User: Which surface of the target does this nanobody cover? The target is a DapH/DapD/GlmU-related protein from Micromonospora, possibly just one domain of it.

Target: MTDVHWASHDGAQIAASADVDERATIRPGTRVWHLAQVREHASAGRNCVIGRGAYVGPGVRLGDNVKLQNHALVYEPAELADGSSSGRPRCSRTTSTRARSPRRGG

Starting nanobody: EVQLLESGGGLVQPGGSLRLSCAASGRTDIVKSIGWFRQAPGKGREFVATIRWRLAITYYGDSVKGRFTISRDNSKNTAYLQMNSLRAEDTAVYYCAASSFGTRVLLRESEYDYWGQGTQVTVSS

In silico complex, binder last:
């Protein structure tokens, strides 16, 4: 059995191997799994899952309850609305591949 | 340049508590992480705990998880290690260390580029 070595961050859990830039925002309840990377100025809302090896690009905005599958790649300028999930997002100029349309600030 | 000054070490009975402090001075704006390491006589240096400075992300070595708590006070540029339920095997010189780079939660010892002088903690009846 392989244990996850969790670090604690204000009610969020971040795997010891994850790379989270100091300028990112991770809200309570969110889990950032092994080898995930969260770039500068990216934000994740409450209760998200940032899967193993997932990449959250600079300035990307994730709402609450967003689930990124293992190895998901989310590039700027993506914004994913609350409750979105993403397995393998393609390069998108505005939205995730399946999550419903976040209206910007809407 | 970053200077680290540890304090709070001493002699304590098993089951007791101590609070170590690590005051950072100089170019503290470049500090990304503060870690605590310890070295018992005749042993290699062991990772104890780390905190990412800006985000306060904390992580603990297995031997201290649940007993030690790392924290920091940005306004004082100081990190703290609260050590509870101390045991004889916690006896060691405790070192504060800082890293000016790297964004992973758990860094290798070699990635800490600034080190304090160490403070002795002795747990004895």
């Amino acid at each position: 059995m392989t244990d996850v070595h969790w670090a604690s961050h204000d009610g969020a859990q971040i795997a010891a191997s994850a790379d989270v830039d100091e300028r990112a925002t991770i809200r309570p309840g969110t889990r950032v799994w092994h080898l995930a990377q969260v770039r500068e100025h990216a934000s994740a809302g409450r209760n998200c899952v940032i899967g193993r090896g997932a990449y959250v690009g600079p300035g990307v905005r994730l709402g609450d309850n967003v689930k990124l599958q293992n190895h998901a790649l989310v590039y700027e300028p993506a914004e994913l609305a609350d409750g979105s999930s993403s397995g393998r997002p393609r390069c998108s100029r505005t939205t995730s591949t399946r999550a419903r349309s976040p209206r910007r600030g809407g | 340049e970053v200077q680290l000054l540890e304090s709070g070490g001493g002699l304590v009975q098993p089951g007791g508590s101590l609070r170590l402090s690590c005051a950072a001075s100089g170019r503290t704006d470049i500090v990304k992480s503060i870690g605590w390491f310890r070295q018992a006589p005749g042993k290699g240096r062991e990772f104890v705990a780390t905190i990412r400075w800006r985000l306060a992300i904390t992580y603990y070595g297995d031997s201290v998880k649940g007993r030690f708590t790392i924290s920091r006070d940005n306004s004082k540029n100081t990190a703290y290690l609260q050590m509870n339920s101390l045991r004889a095997e916690d006896t060691a010189v405790y070192y504060c260390a800082a890293s000016s780079f790297g964004t992973r939660v758990l860094l290798r010892e070699s990635e800490y580029d600034y080190w304090g002088q160490g403070t002795q903690v002795t747990v004895s009846s």

Advisor: It covers a patch near the target's N-terminus: His5, strand residues Trp6 to His9 and Ile14, and a loop from Ala16 to Glu22 that includes acidic side chains. All structures and outcomes here come from computation, not measurement. Numbering runs sequentially along each chain, without an antibody scheme.

User: What does the binder mutation p.Asp29Ser do in the first trial?

Advisor: Predicted affinity is essentially unchanged. Neither residue at this CDR1 position makes lasting contact with the target, which may be why losing the charge matters little. The starting design remains the current lead.

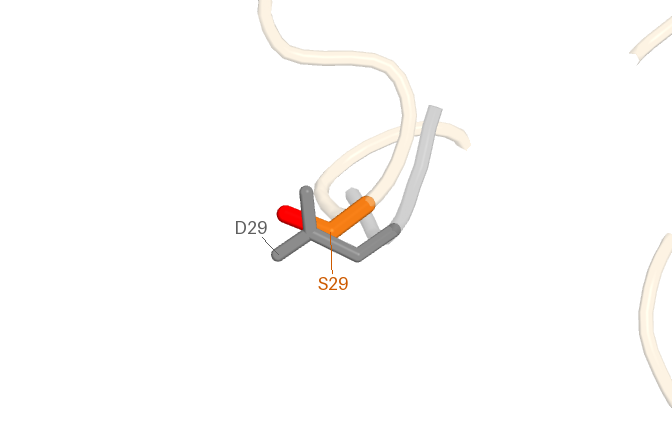
Close-up of p.Asp29Ser with no target residue near enough to draw; close-ups show the old side chain gray, the new one orange and target residues blue. These views use one predicted model apiece and draw its polar contacts as dashes; only those that persist from model to model count as bonds in the text.

User: What about p.Tyr59Asn, in CDR2?

Advisor: It is predicted to impair binding. The tyrosine hydrogen-bonds to target His5 and lies against His5, Trp6, Ala7 and Ala16. The variant cannot be placed reliably, but asparagine is probably too small to cover that surface.

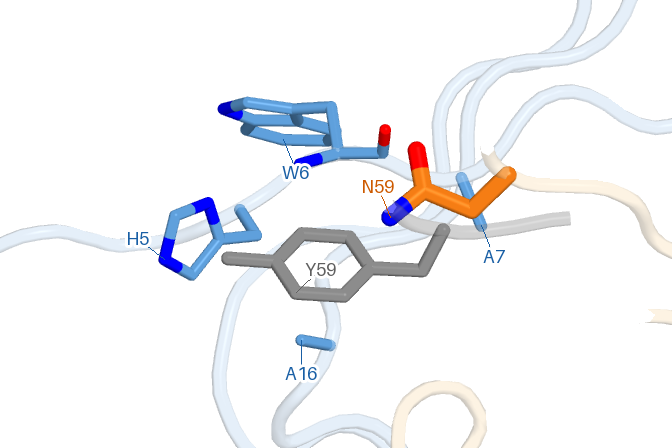
Position 59 with p.Tyr59Asn, beside target His5, Trp6, Ala7 and Ala16.

User: And p.Arg52Val, p.Leu55Ile and p.Leu106Phe together?

Advisor: The combination is expected to hurt. In the current lead, Arg52 hydrogen-bonds to the backbone of target Val20, Leu55 touches target His9 and Glu22, and Leu106 pairs backbones with target Ala16. Valine cannot make arginine's side-chain bond, but without a dependable model no single mutation can be blamed.

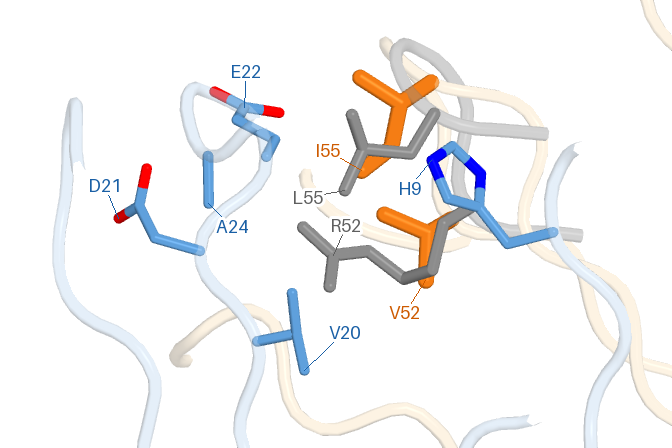
Mutations p.Leu55Ile and p.Arg52Val near target His9, Val20 and Glu22.

User: How do p.Ile57Phe, p.Tyr59Phe and p.Thr103Val fare?

Advisor: Predicted affinity decreases sharply. Binder Ile57 normally rests on target His9 and Ile14, while Tyr59 and Thr103 hydrogen-bond to target His5 and Asp19. The trial removes both hydroxyls and enlarges residue 57. Any of these could matter, and the variant's placement is uncertain.

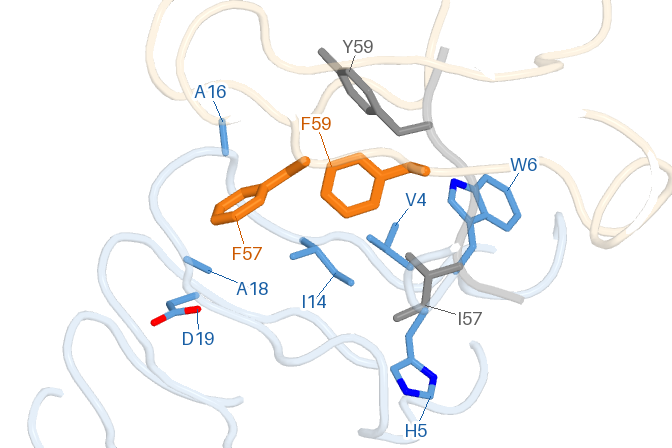
Mutations p.Tyr59Phe and p.Ile57Phe with target His5, Trp6, Ile14 and Ala16.

User: What if p.Tyr59Trp is paired with p.Thr103Trp?

Advisor: That is predicted to impair binding severely. No trustworthy complex emerges. Bulky indole rings may fit poorly where the tyrosine meets target His5, or where the threonine in CDR3 meets target Asp19 and Val20.

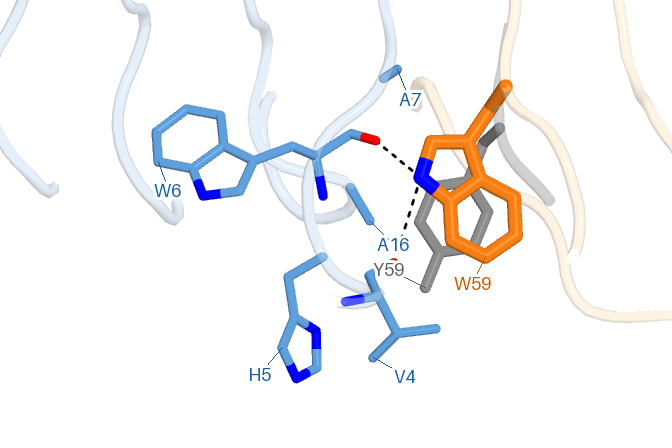
Mutation p.Tyr59Trp next to target His5, Trp6, Ala7 and Ala16.

User: And p.Thr103Asn alone?

Advisor: It is expected to make little difference, so the current lead stays. Asparagine touches target Asp19, Val20 and Asp21 but lacks threonine's hydrogen bonds to Asp19 and the Val20 backbone. Binder Lys32 also loses its packing against target Glu22, and binder Val105 its backbone bond to target Ala18. The new contacts may offset those losses.

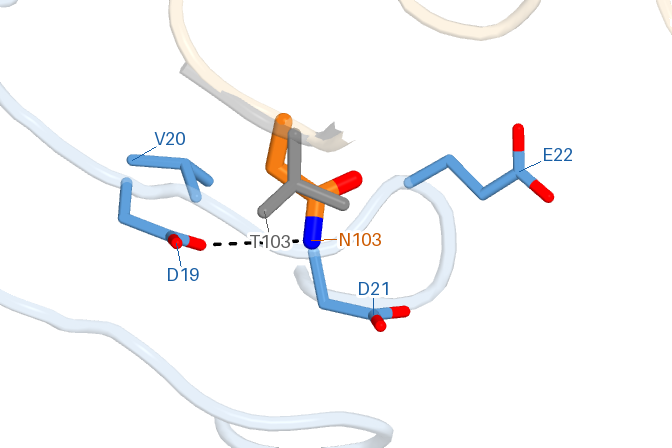
Mutation p.Thr103Asn alongside target Asp19, Val20, Asp21 and Glu22.

User: What follows from p.Arg54Asp, in CDR2?

Advisor: Predicted affinity decreases. The arginine lies against target Glu22, so aspartate would bring like charges together. Repulsion is only an inference, since the variant has no well-defined placement.

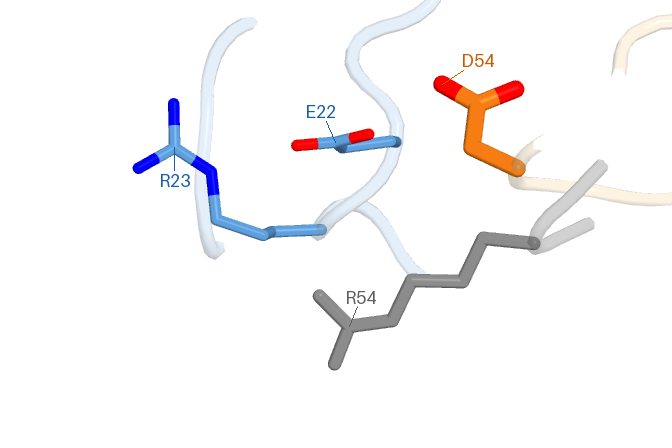
Mutation p.Arg54Asp near target Glu22 and Arg23.

User: How about p.Leu55Ala with p.Thr103Asp?

Advisor: This pair is expected to hurt. Alanine offers less surface than leucine to target His9 and Glu22, and aspartate puts a negative charge where threonine bonds to target Asp19. Either could be responsible, and the model is too uncertain to show new contacts.

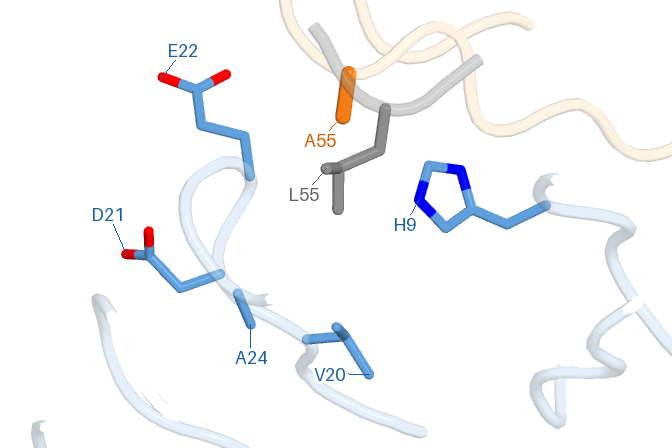
Mutation p.Leu55Ala among target His9, Val20 and Glu22.

User: What happens with p.Thr28Ala and p.Arg54Lys?

Advisor: Together they are predicted to improve binding, and both enter the current lead. Residue 28 in CDR1 has no persistent target contact before or after. Lysine keeps a positive charge against target Glu22, as arginine does. The contacts do not explain the gain or show which mutation supplies it.

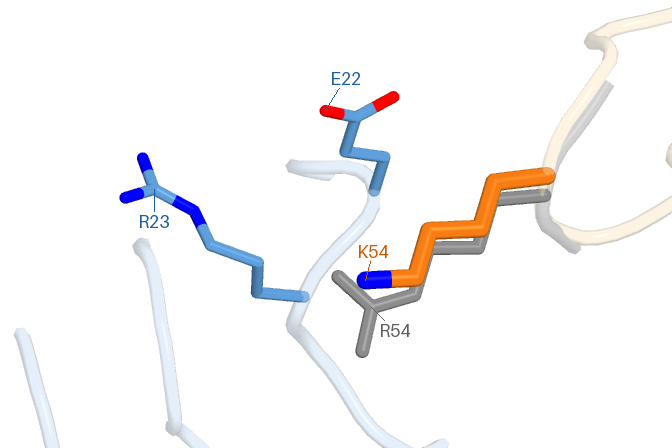
Mutation p.Arg54Lys beside target Glu22 and Arg23.

User: What does p.Ser99Gly do in CDR3?

Advisor: Predicted affinity increases, and the glycine is carried forward. Neither residue holds onto the target, but other contacts change: binder Thr103 now touches target Asp21, while binder Arg104 and Val105 lose contact with target Asp19 and Ala7, respectively. Glycine's backbone freedom may let the loop settle differently.

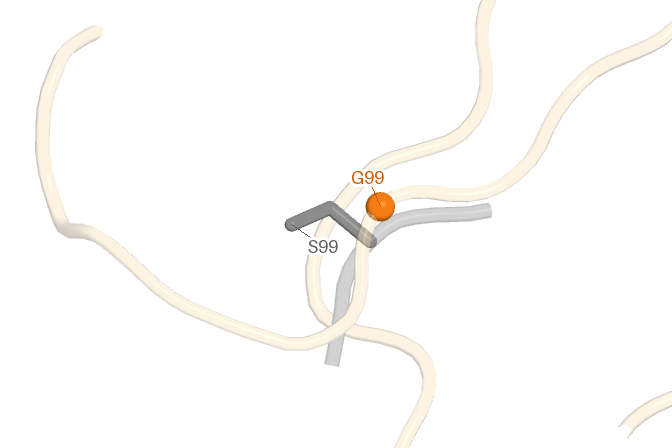
Mutation p.Ser99Gly, with no target residue close enough to be drawn.

User: And p.Lys54Leu?

Advisor: It is expected to hurt badly. The lysine sits against target Glu22, and the leucine variant finds no convincing placement. With arginine and lysine accepted and aspartate and leucine disfavored, this position seems to need a long, positively charged side chain.

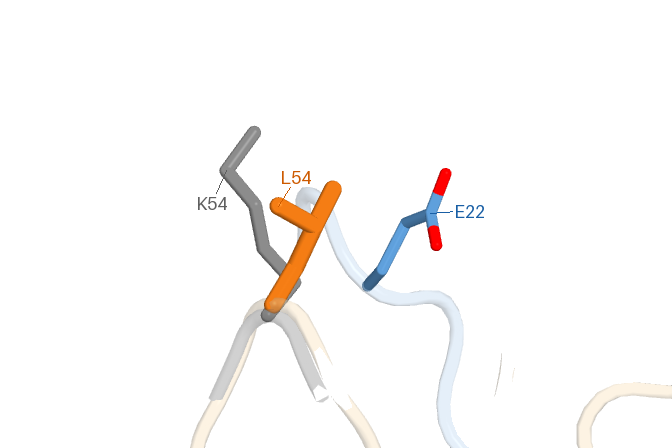
Mutation p.Lys54Leu next to target Glu22.

User: What is the outcome of p.Leu106Pro?

Advisor: Binding is predicted to improve, so proline joins the current lead. Leucine touches target Ala16 and pairs with its backbone, whereas proline, which has no backbone NH, makes no stable target contact. Binder Tyr59 loses target Ala16 too, and binder Val105 loses its bond to target Ala18.

In exchange, binder Arg104 bonds to the backbone of target Ser17 and touches Asp19, and binder Arg52 regains its bond to the target's Val20 backbone. Proline may hold CDR3 in a shape that suits these contacts.

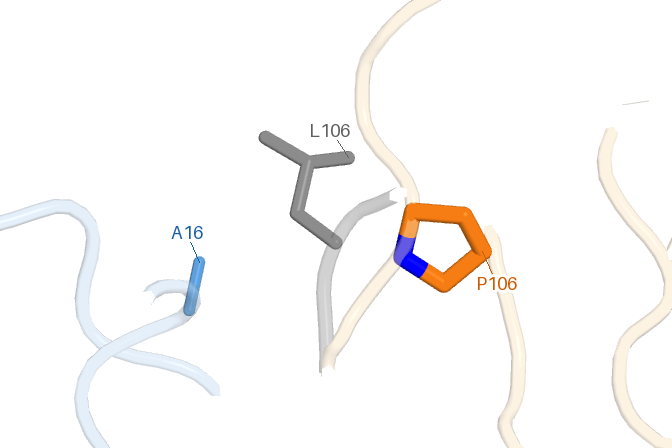
Mutation p.Leu106Pro near target Ala16.

User: How does a trial of p.Thr58Asp with p.Thr103Arg go?

Advisor: Predicted affinity decreases. Residue 58 keeps its backbone pairing with target Ser8, and residue 103 keeps its own with target Val20. Arginine replaces threonine's hydrogen bond to target Asp19 with a salt bridge and loses the contact with Asp21. The contacts do not clearly explain the decline, but a new salt bridge evidently does not guarantee a better prediction.

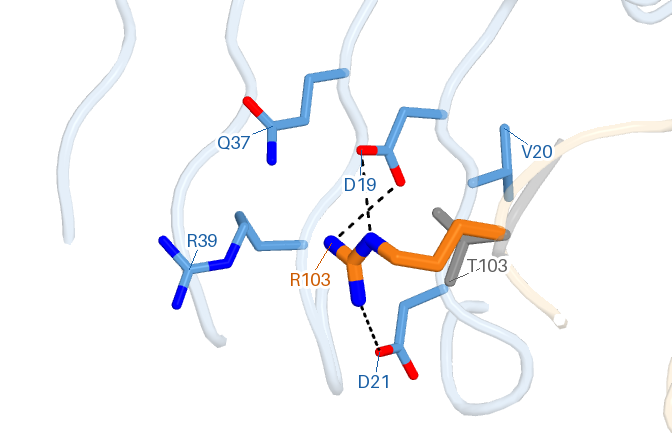
Mutation p.Thr103Arg with target Asp19, Val20, Asp21, Gln37 and Arg39.

User: What about p.Leu55Ile, p.Ile57Arg and p.Val105Ile?

Advisor: They are predicted to impair binding greatly, and the variant's position is unresolved. Arginine puts a long, charged chain where Ile57 meets target His9 and Ile14. The new isoleucines alter the shapes facing target His9 and Glu22 at position 55, and target Ala16 at position 105. Their individual effects cannot be separated.

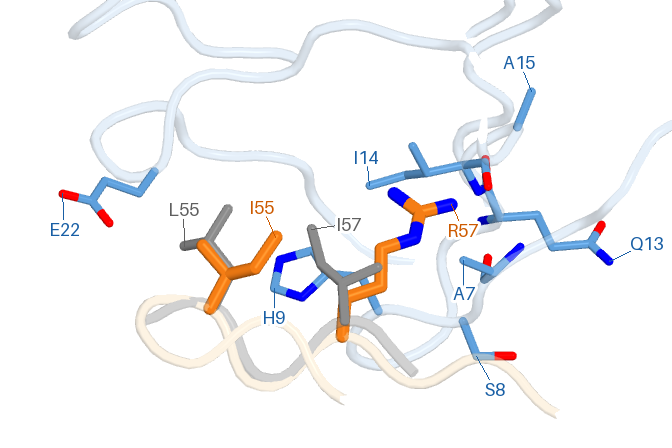
Mutations p.Leu55Ile and p.Ile57Arg laid onto the earlier design's pose, near target His9, Ile14 and Glu22.

User: And p.Leu55Thr by itself?

Advisor: A large decrease in affinity is predicted. Leucine bonds through its backbone to target His9 and nestles against His9 and Glu22. No reliable arrangement emerges with threonine, which may be too small and polar to fill that space.

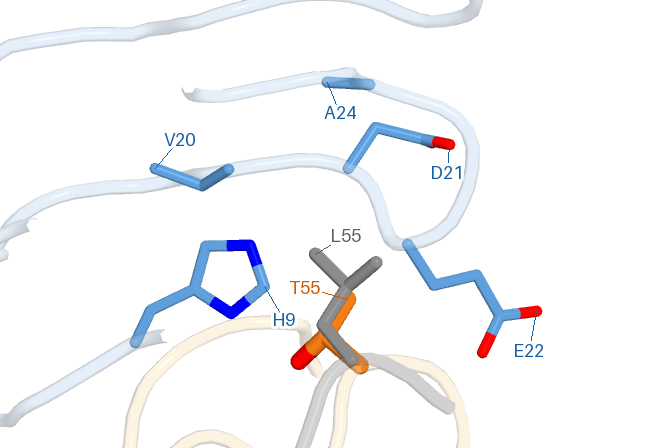
Mutation p.Leu55Thr laid onto the earlier design's pose, with target His9, Val20 and Glu22.

User: What comes of p.Leu55His, p.Thr58Glu and p.Arg104His?

Advisor: This set is expected to hurt considerably. It replaces the nonpolar side chain by target His9, adds charge at the backbone pairing with target Ser8, and removes the arginine that runs along target Ser17, Ala18 and Asp19. The modelled complex is too doubtful to single out a cause.

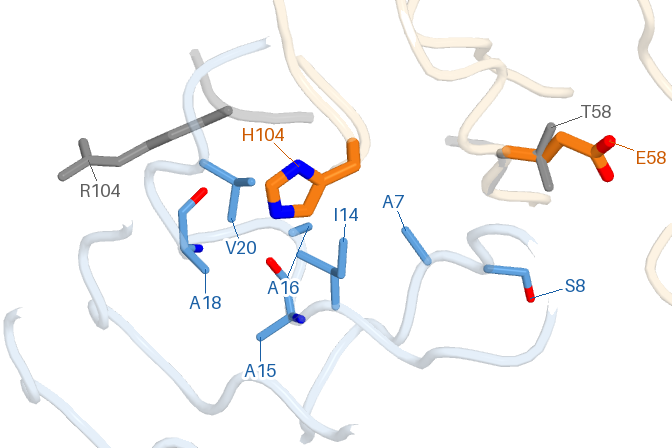
Mutations p.Arg104His and p.Thr58Glu laid onto the earlier design's pose, near target Ser8, Ala16 and Ala18.

User: How do p.Trp53Leu, p.Leu55Ile and p.Thr103Ser fare?

Advisor: They are expected to help, and all three pass into the current lead. Residue 53 has no regular target contact in either form. Ile55 keeps the backbone bond to target His9 and the contact with Glu22; it no longer lies against His9, but binder Ala56 gains a backbone bond to that residue. Ser103 retains the bonds to target Asp19 and Val20 while losing contact with Asp21.

No mutation earns the credit alone. Still, isoleucine at 55 is tolerated here, despite appearing in earlier unfavorable combinations.

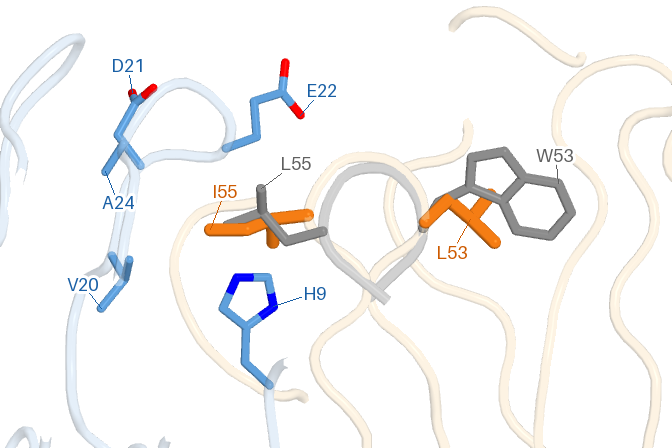
Mutations p.Leu55Ile and p.Trp53Leu near target His9, Val20 and Glu22.

User: And p.Arg104Glu?

Advisor: Predicted affinity decreases steeply. Arginine lies along target Ser17 and Asp19, whereas glutamate keeps no consistent contact and the binder shifts on the target. Repulsion from Asp19 is a plausible cause.

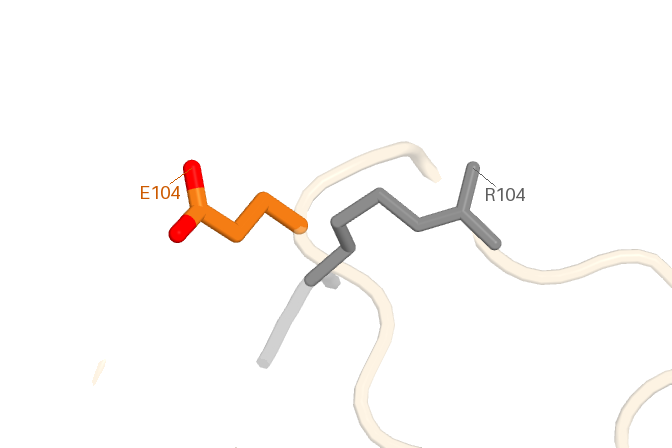
Mutation p.Arg104Glu with the old binder laid onto the new pose and no target residue close enough to draw.

User: Which design is best overall?

Advisor: The current lead, carrying p.Thr28Ala, p.Trp53Leu, p.Arg54Lys, p.Leu55Ile, p.Ser99Gly, p.Thr103Ser and p.Leu106Pro. Its predicted binding is far better than the starting design's, and its interface is modelled with confidence.

Final nanobody: EVQLLESGGGLVQPGGSLRLSCAASGRADIVKSIGWFRQAPGKGREFVATIRLKIAITYYGDSVKGRFTISRDNSKNTAYLQMNSLRAEDTAVYYCAAGSFGSRVPLRESEYDYWGQGTQVTVSS

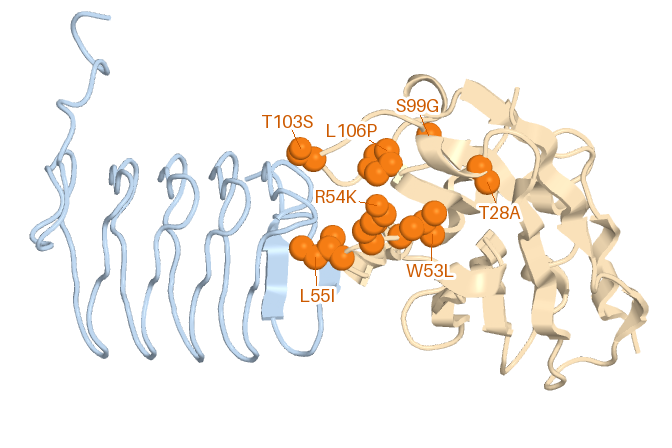
The whole final complex, with the target pale blue, the binder pale orange and side chains that differ from the start as orange spheres.

User: So what does this target want from a binder?

Advisor: The predictions favor CDR2 running along the target's strand, with binder Ile55, Ala56 and Thr58 making backbone bonds to target His9 and Ser8. They favor leucine or isoleucine at 55 and tyrosine at 59, over target His5 to Ala7. Binder Ile57 stays against target His9 and Ile14, though its replacements appear only in combinations.

Along the acidic loop, they favor positive side chains at binder positions 54 and 104, near target Glu22 and Asp19. Binder Lys32 keeps a salt bridge to Glu22, and Arg52 a bond to the target's Val20 backbone. Position 103 suits a small, uncharged polar residue, while binder Val105 and Leu107 cover target Ala16. Glycine at 99 and proline at 106 are expected to help indirectly, perhaps by shaping CDR3.

The predictions argue against acidic residues at 54 or 104, leucine at 54, and small polar replacements at 55 or 59. Bulky or charged residues at 103 also look risky, although that evidence comes only from combined mutations.